# Antibody variants against an HPr domain-containing protein

The target was an HPr domain-containing protein, possibly a single domain of it.

Target sequence: MANANNAAIVEISQTANKFRSSIVLQYDNKYIDVKSILGLFTTLLTTSNYDLHVHGPDAEEAKAAMAEVFQKHGLTINSIQD

Starting antibody Fv (heavy chain H: and light chain L:, each numbered sequentially; target residues carry no prefix): VH: EVQLQESGPSLVKPSQTLSLTCSVTGDSVSSRKWSWIRKFPGNKLEYMGYIDYEGGTYYHPSLKSRISITRDTSKNQYYLQLNSVTTEDTATYYCASRGLSVWGAGTTVTVSS VL: DIVLTQSPATLSVTPGDSVSLSCRASQSVSIRLHWYQQKSHESPRLLIKYASILASGIPSRFSGSGSGTDFTLSINSVETEDFGMYFCQQSRSSPFTFGGGTKLEIK

Predicted complex (target, then binder):
């Protein structure tokens, strides 16, 4: 089985790409652009907690969308930051 | 580190205009959205509105006829103006980032004759 | 307008106890429910965003759960610095509204 469901990776990346803001996933000391489908494919795990960094003009809308799509796919966000 | 500080009068007479200033340090007032919140006696909080990075505004519907939120990017400040105040506008006023992750210290305004 | 009802109004506990605070919305707010703490003579402090996500710098003894209309803030092993007011706030529908608060006080 691939890292996280392929449908989850696609939906998360597609959702992130709707926003102008920067959306970055922090896992351990690595920072991954959530808009990058390849980056998500190599990093996203269902049992790990992630810190999400969101910065930009539509950041509050992006944070809400990310929280909802992560919840939909059973992925845990440990913190969400500016 | 972003810091917010309210300033303005502590006493305003009924029917006058309440004007408050929020000074922003550690970030540009034009780089994100900024809000005003007030807390009435009795611990009731009200989200009054915000100004976005392009100058667009959102206002609580009950305040829409009397409220104005503006900014001055050269002073790195944004402002609250509330017209035609009554004693029911007595509250502690807070400036905050739109997501409410950063708050000012608050300023108490009493509306009394 | 979406009314948020917090219960109980006051919760008296001993440090070390684990507690849960309730927030009920008059209609669904999905997960767009946020929690704040306000101690005496201080500004409100964001604790939880989107029902369950910790804000930056918030200790892991705080957690949130729920979606739709019923939400819970949990504090595992209350510490002396946790006493104060707790408010929920929804950002699903305009106007954005706050609950009436729960006072957490020492028994």
């Amino acid at each position: 089985m691939a890292n996280a469901n392929n449908a989850a990776i696609v939906e998360i990346s597609q959702t992130a790409n709707k926003f102008r803001s920067s959306i970055v996933l922090q896992y351990d000391n690595k920072y991954i652009d959530v808009k990058s489908i390849l980056g998500l494919f190599t990093t996203l795990l269902t049992t790990s907690n992630y810190d999400l960094h969101v910065h930009g003009p539509d950041a509050e809308e992006a944070k809400a969308a990310m929280a909802e799509v992560f919840q939909k796919h059973g992925l845990t966000i440990n913190s969400i930051q500016d | 580190e972003v810091q917010l500080q309210e300033s303005g009068p502590s006493l305003v007479k009924p029917s006058q205009t309440l004007s408050l200033t929020c000074s922003v340090t550690g970030d540009s007032v034009s780089s994100r959205k900024w809000s005003w919140i007030r807390k009435f006696p009795g611990n009731k909080l009200e989200y009054m509105g915000y100004i976005d990075y392009e100058g667009g505004t959102y206002y609580h519907p009950s305040l829409k006829s009397r409220i104005s939120i503006t900014r001055d990017t050269s002073k790195n400040q944004y402002y609250l103006q509330l017209n035609s105040v009554t004693t029911e506008d007595t509250a502690t006023y807070y400036c905050a980032s739109r997501g409410l992750s950063v708050w000012g210290a608050g300023t108490t305004v009493t509306v009394s004759s | 307008d979406i009314v948020l009802t917090q219960s109980p109004a006051t919760l008296s506990v001993t440090p070390g106890d684990s507690v849960s605070l309730s927030c009920r919305a008059s209609q669904s707010v999905s997960i767009r429910l946020h929690w704040y703490q306000q101690k005496s003579h201080e500004s409100p402090r964001l604790l939880i965003k989107y029902a369950s996500i910790l804000a930056s710098g918030i200790p892991s003894r705080f957690s949130g759960s729920g979606s739709g209309t019923d939400f819970t803030l949990s504090i595992n092993s209350v510490e002396t610095e946790d006493f104060g007011m707790y408010f929920c706030q929804q950002s699903r529908s305009s106007p954005f509204t706050f609950g009436g608060g729960t006072k957490l006080e020492i028994k």

Nothing here rests on measured binding, and every structure and effect is a prediction.

## The heavy-chain loops and the edge of CDR-L1

H:Y53F left computed binding about level. The CDR-H2 tyrosine had hydrogen bonded to R20 and rested against P57, and phenylalanine, lacking the hydroxyl, kept only P57. H:R98 also lost hold of E60 and E61. Those polar contacts seemed dispensable, but the starting design remained the current lead.

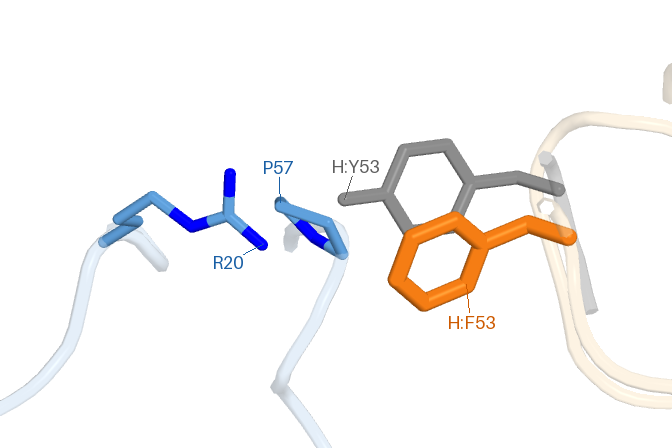
H:Y53F near R20 and P57, with the old side chain gray, the new one orange and target residues blue. These views use one predicted model apiece and draw its polar contacts as dashes; the discussion ignores those that don't recur across predictions.

With L:S30F, computed binding again hardly moved. The CDR-L1 serine had only grazed E68, whereas the ring lay against helix residues E68 and Q71. Covering these polar side chains brought no evident benefit, and the edit was dropped.

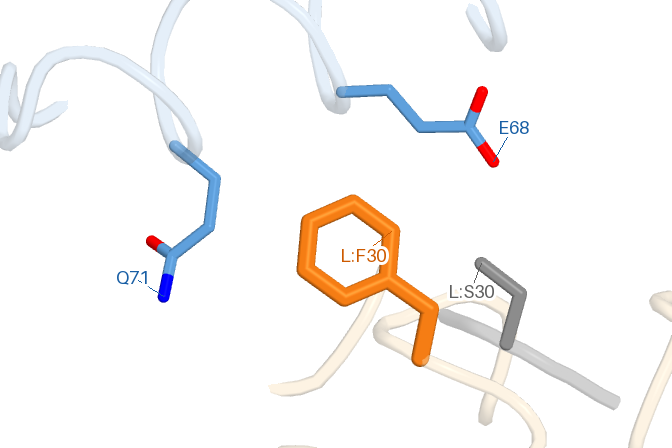
L:S30F beside E68 and Q71.

Computed binding went up with H:K33N. This CDR-H1 position traded a salt bridge with E61 for a hydrogen bond to the backbone of P57. A short amide has less flexibility to lose than lysine, which may have favored the exchange. The variant became the current lead.

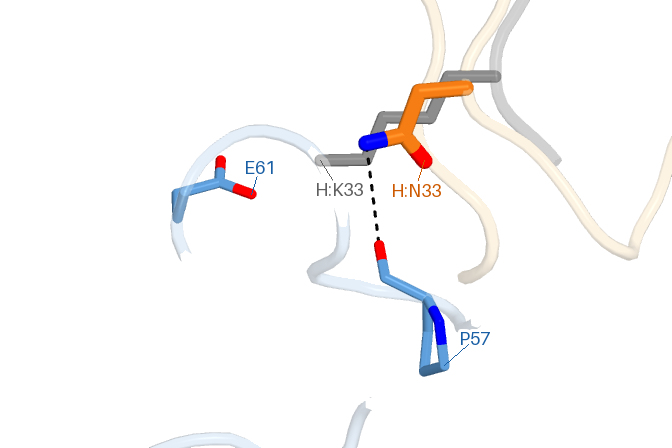
H:K33N with P57 and E61.

H:R32K + H:Y53K + H:G99Q + L:S30Y sent computed binding sharply down. In the current lead, H:R32 paired with D82, H:Y53 met R20 and P57, H:G99 skimmed E60, and L:S30 hydrogen bonded to E68. The variant could not be placed reliably, so its new contacts were unknown and no single edit could be blamed.

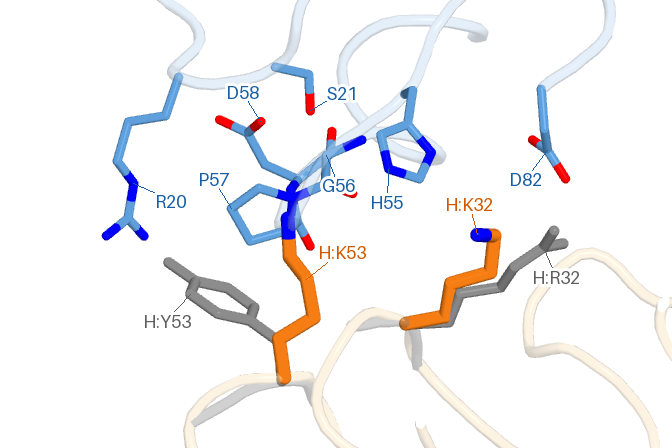
H:Y53K + H:R32K overlaid on the current lead's pose, with R20, P57 and D82 among the target residues.

H:Y53E raised computed binding. Glutamate gave up R20 but lay against G56 and P57 and hydrogen bonded to the G56 backbone. H:N33 also reached that backbone, and both H:N33 and H:E54 settled against P57. Replacing the bulky ring may have let the antibody fit this target loop more closely. The edit joined H:K33N in the current lead.

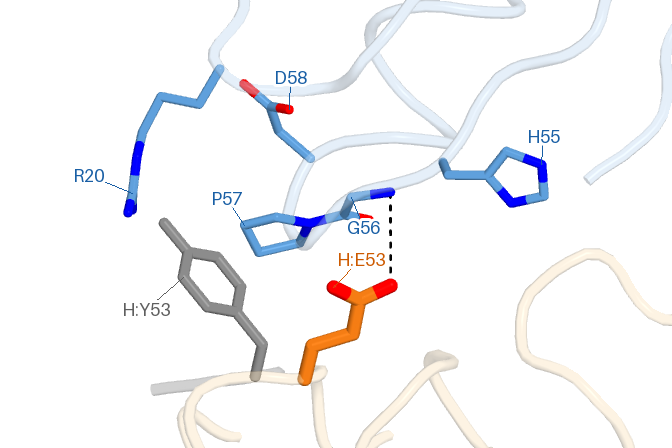
H:Y53E beside R20 and the stretch from H55 to D58.

Computed binding fell steeply with H:W34V + H:Y58A + H:R98K + L:S30G. Neither H:34 nor H:58 held the target before or after, though shrinking their aromatic side chains could have disturbed the loops. H:98 left E60 and E61 for a salt bridge with D82, and L:30 lost its bond to E68. The pose shifted, separating H:R32 from D82 and bringing H:E53 near the like-charged E61. The cause could not be isolated, and the variant was discarded.

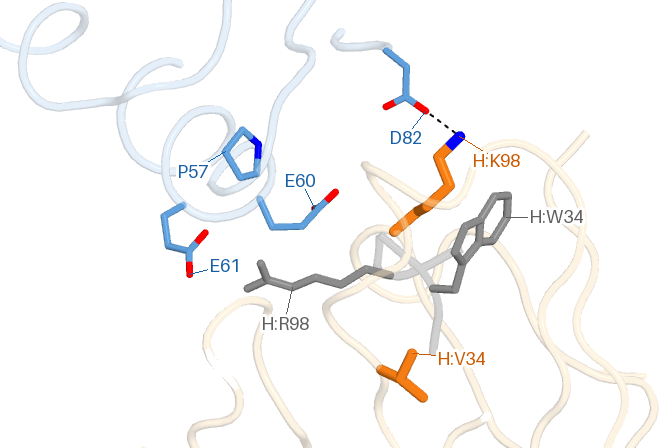
H:R98K + H:W34V with P57, E60, E61 and D82.

## CDR-L2 and the heavy-chain charges

L:L54A made little difference to computed binding and was not kept. Leucine and alanine both merely brushed N78, suggesting that this side chain contributed little. H:R32 lost some close contact with D82 at no apparent cost.

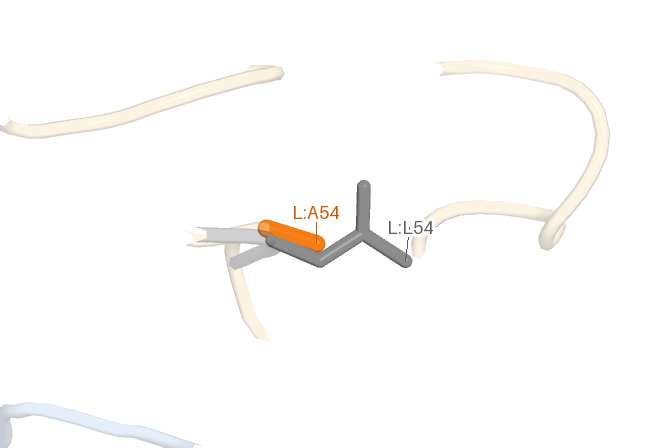
L:L54A, with no target residue near enough to be drawn.

H:N33R + H:E53V + L:K49R + L:L54Q moved computed binding up. H:R33 exchanged the G56 and P57 backbone bonds for contact with E60 and a salt bridge to E61, while H:V53 kept a nonpolar contact with P57. Framework position L:49 switched its salt bridge from E60 to D82 and leaned on I80, despite nearing the positive K63. L:Q54 still only brushed N78.

Meanwhile, H:R32 lost its salt bridge to D82 and H:R98 its bridge to E61, so the new arginines effectively took over those partners. No edit could be credited alone, and all four entered the current lead.

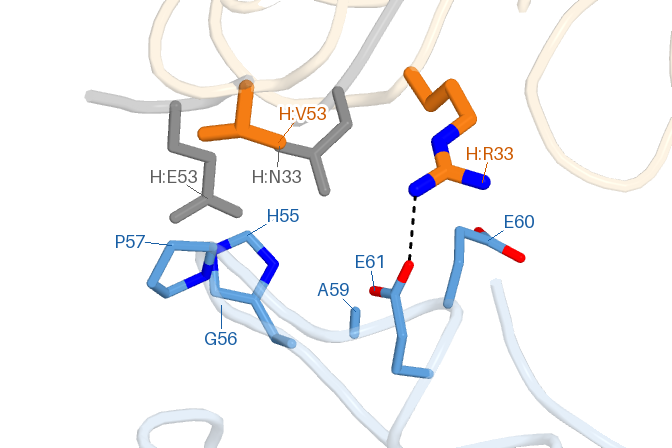
H:N33R + H:E53V with G56, P57, E60 and E61.

H:G99N drove computed binding far down. Both residues made only glancing contact with E60, but H:R33 lost its contact with E60, H:V53 left P57, and H:E54 lost its salt bridge with R20. Glycine may have allowed a CDR-H3 shape or close approach that asparagine could not, so it stayed.

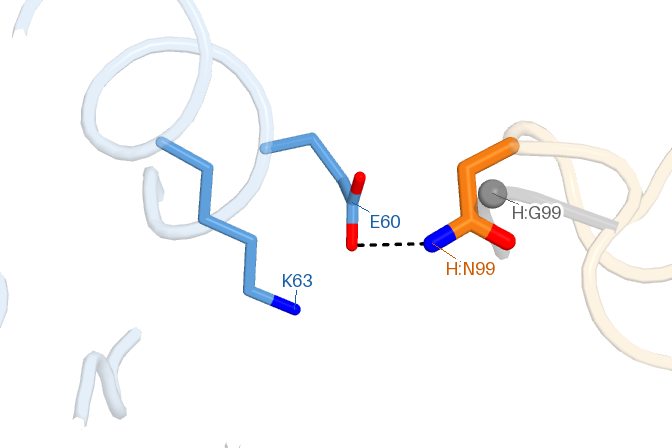
H:G99N near E60 and K63.

## The light chain against the helix and strand

A large drop in computed binding followed L:S30A + L:I31T + L:R32P + L:I53L. In the current lead, L:S30 hydrogen bonded to E68, L:I31 covered A67, E68 and Q71, and L:R32 lay against A64 and paired with E68. L:I53 sat on I77, S79 and I80. The rejected variant had no dependable pose. It removed both polar partners of E68 and introduced a backbone-restricting proline, but these effects could not be separated.

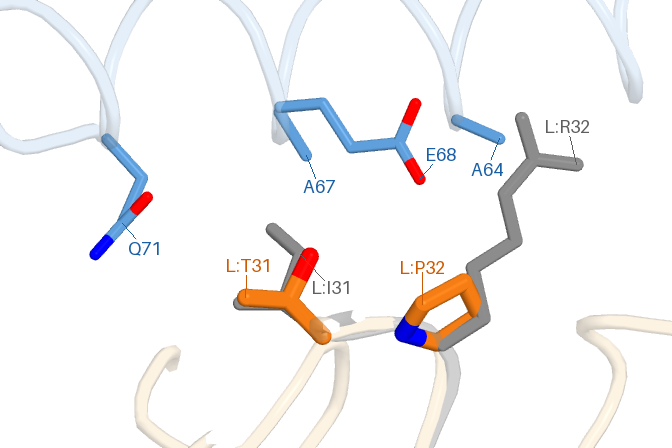
L:I31T + L:R32P overlaid on the current lead's pose, with A64, A67, E68 and Q71.

Computed binding went down heavily with L:Y50N. The CDR-L2 tyrosine had spanned K63, A64 and A67 on the helix and I80 on the strand. With asparagine, no trustworthy complex emerged. The small alanines probably left room for a broad ring that a short polar side chain could not replace, and tyrosine was retained.

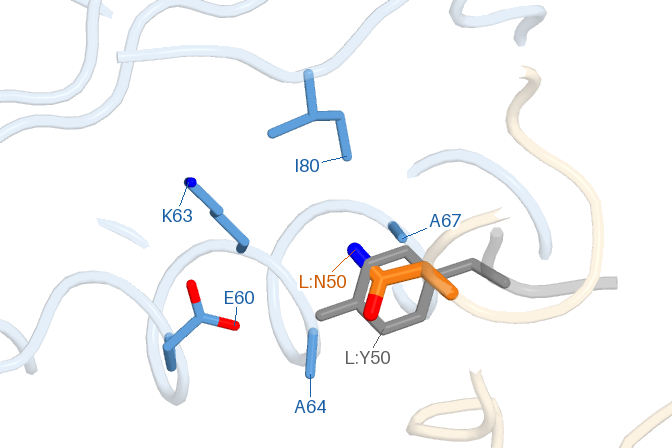
L:Y50N with E60, K63, A64, A67 and I80.

L:I53K also lowered computed binding greatly. Lysine kept isoleucine's contacts with I77, S79 and I80 and added A67, while L:Q54 gained backbone hydrogen bonds to N78 and I80. However, L:S30 lost its bond to E68, L:R32 left A64, and H:R33 left E60. A flexible, charged side chain probably suited this largely nonpolar patch poorly despite the added contacts. Isoleucine stayed.

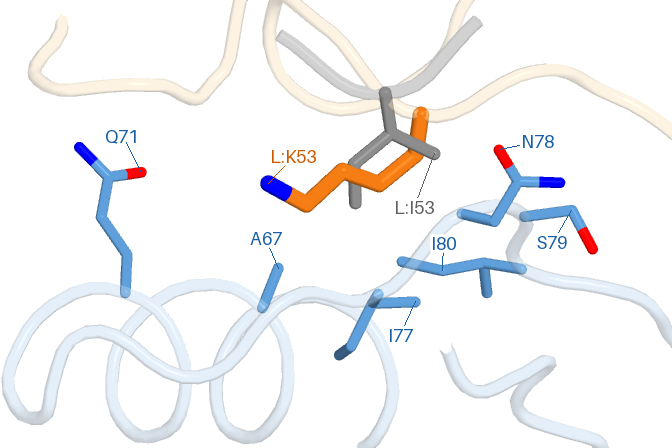
L:I53K among A67, I77, S79 and I80.

## Across the heavy and light loops

For H:R98Y, computed binding went far down. The CDR-H3 arginine had only skirted E60 and K63, whereas tyrosine pressed against E60. L:R49 gained a salt bridge to E60, but the contacts of H:R33 with E60, H:E54 with R20 and L:R32 with A64 were lost. The ring may have displaced its neighbors, besides removing a positive charge near an acidic surface. It was not adopted.

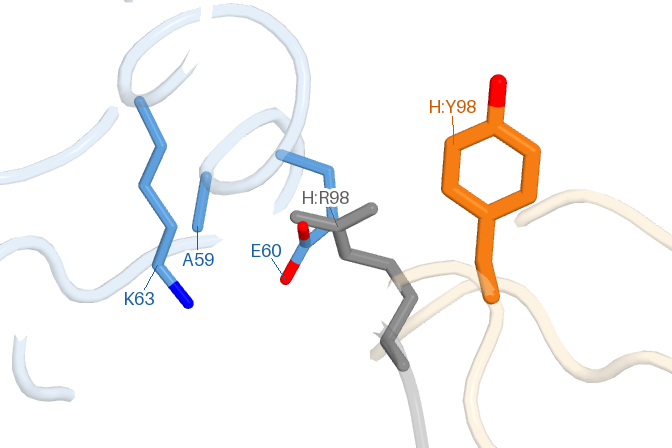
H:R98Y beside A59, E60 and K63.

H:V53Y + H:R98K + L:I31V + L:S52R cut computed binding substantially. H:Y53 kept P57 and added hydrogen bonds to the G56 and P57 backbone, and H:K98 made firmer contact with E60. The shorter L:V31 lost Q71, which L:R52 just reached from a previously unengaged position. H:R33 left E60, and the L:R49 bridge to D82 broke. These losses may have outweighed the gains, though no edit was isolated and none was kept.

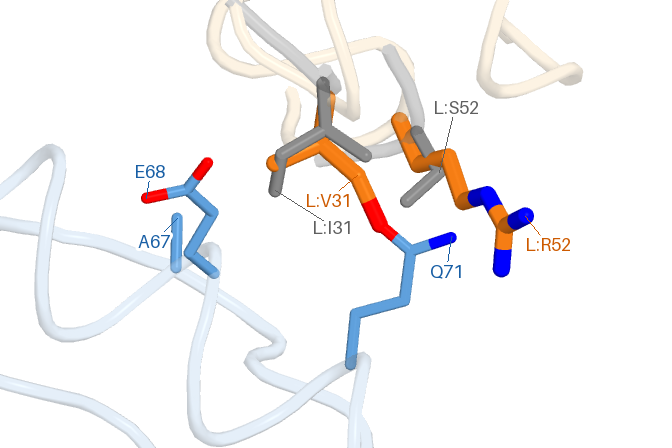
L:I31V + L:S52R with A67, E68 and Q71.

Computed binding dropped markedly with L:I53F. Phenylalanine kept I77 and I80, gained A67 and lost S79. L:R49 and L:Q54 formed new bonds to the target backbone, but L:Y50 came off I80, L:R32 left A64, and L:S30 lost its bond to E68. Since both lysine and phenylalanine failed to replace isoleucine, the site seemed to need its compact, branched shape as well as its nonpolar character.

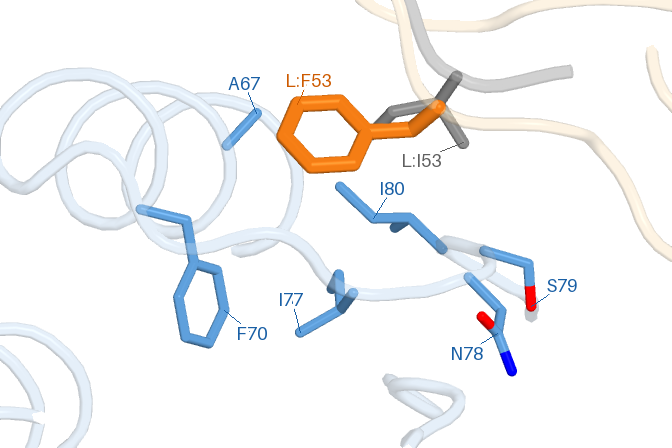
L:I53F with A67, F70 and the stretch from I77 to I80.

L:Y50T brought computed binding down a long way and was set aside. As with asparagine, the complex could not be modelled with confidence. Threonine was probably also too short to span the helix and I80 as tyrosine had.

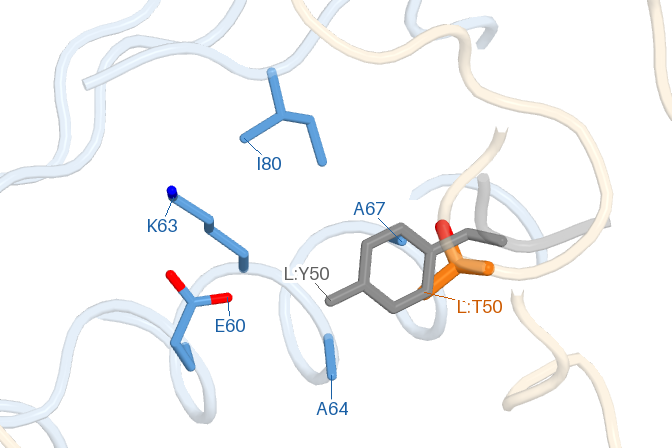
L:Y50T with E60, K63, A64, A67 and I80.

With H:E54W, computed binding went down. The CDR-H2 glutamate had paired with R20 and touched P57. Tryptophan kept P57 and added D58 but could not form the salt bridge, and L:R49 also lost its bridge to D82. The larger surface apparently did not compensate, so glutamate stayed.

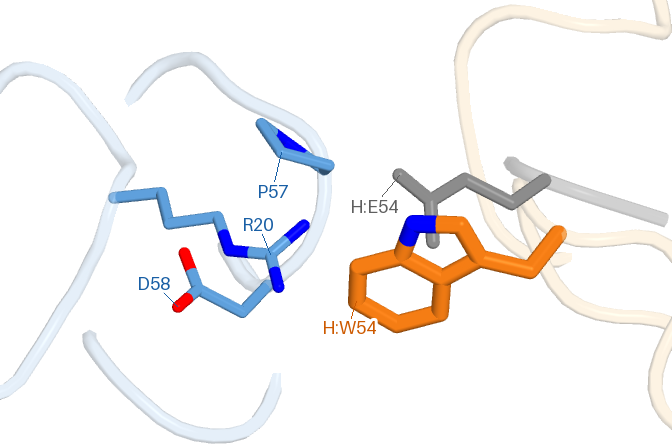
H:E54W near R20, P57 and D58.

## The interface as a whole

The best design differed from the start by H:K33R + H:Y53V + L:K49R + L:L54Q. Its computed binding was far higher, and its interface was predicted with confidence.

Final sequence: VH: EVQLQESGPSLVKPSQTLSLTCSVTGDSVSSRRWSWIRKFPGNKLEYMGYIDVEGGTYYHPSLKSRISITRDTSKNQYYLQLNSVTTEDTATYYCASRGLSVWGAGTTVTVSS VL: DIVLTQSPATLSVTPGDSVSLSCRASQSVSIRLHWYQQKSHESPRLLIRYASIQASGIPSRFSGSGSGTDFTLSINSVETEDFGMYFCQQSRSSPFTFGGGTKLEIK

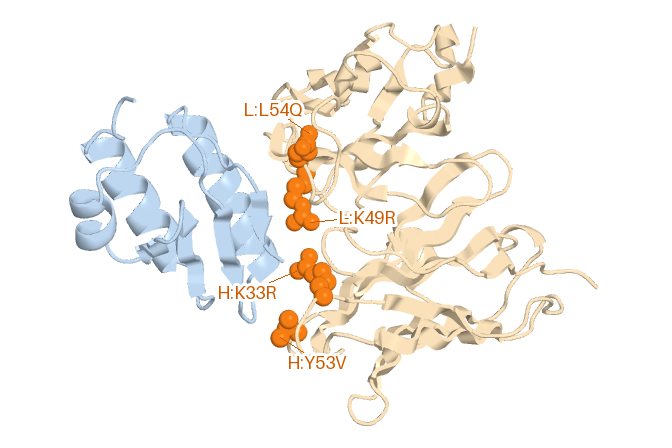
The whole final complex, with the target pale blue, the antibody pale orange and side chains that differ from the start as orange spheres.

The predictions favored a closely fitted light-chain core, with a broad aromatic at L:50 spanning K63, A64, A67 and I80, and a branched nonpolar residue at L:53 against I77, S79 and I80. Tyrosine and isoleucine filled these roles. L:I31 extended the contact along the helix, though it was never edited alone.

Around that core, the favored design matched charges: H:R33 with E61, L:R32 with E68, L:R49 with D82, and H:E54 with R20. Only the last was probed by a single edit, and the gain from H:K33N showed that a backbone hydrogen bond could also serve at H:33. H:53 accepted varied side chains that maintained contact with P57, and L:54 seemed permissive. CDR-H3 was best left with H:R98 and H:G99, despite their slight direct contact.

The predictions argued against small polar residues at L:50, lysine or phenylalanine at L:53, tyrosine at H:98, asparagine at H:99 and tryptophan at H:54. Added local contact was a poor guide when established contacts elsewhere came apart.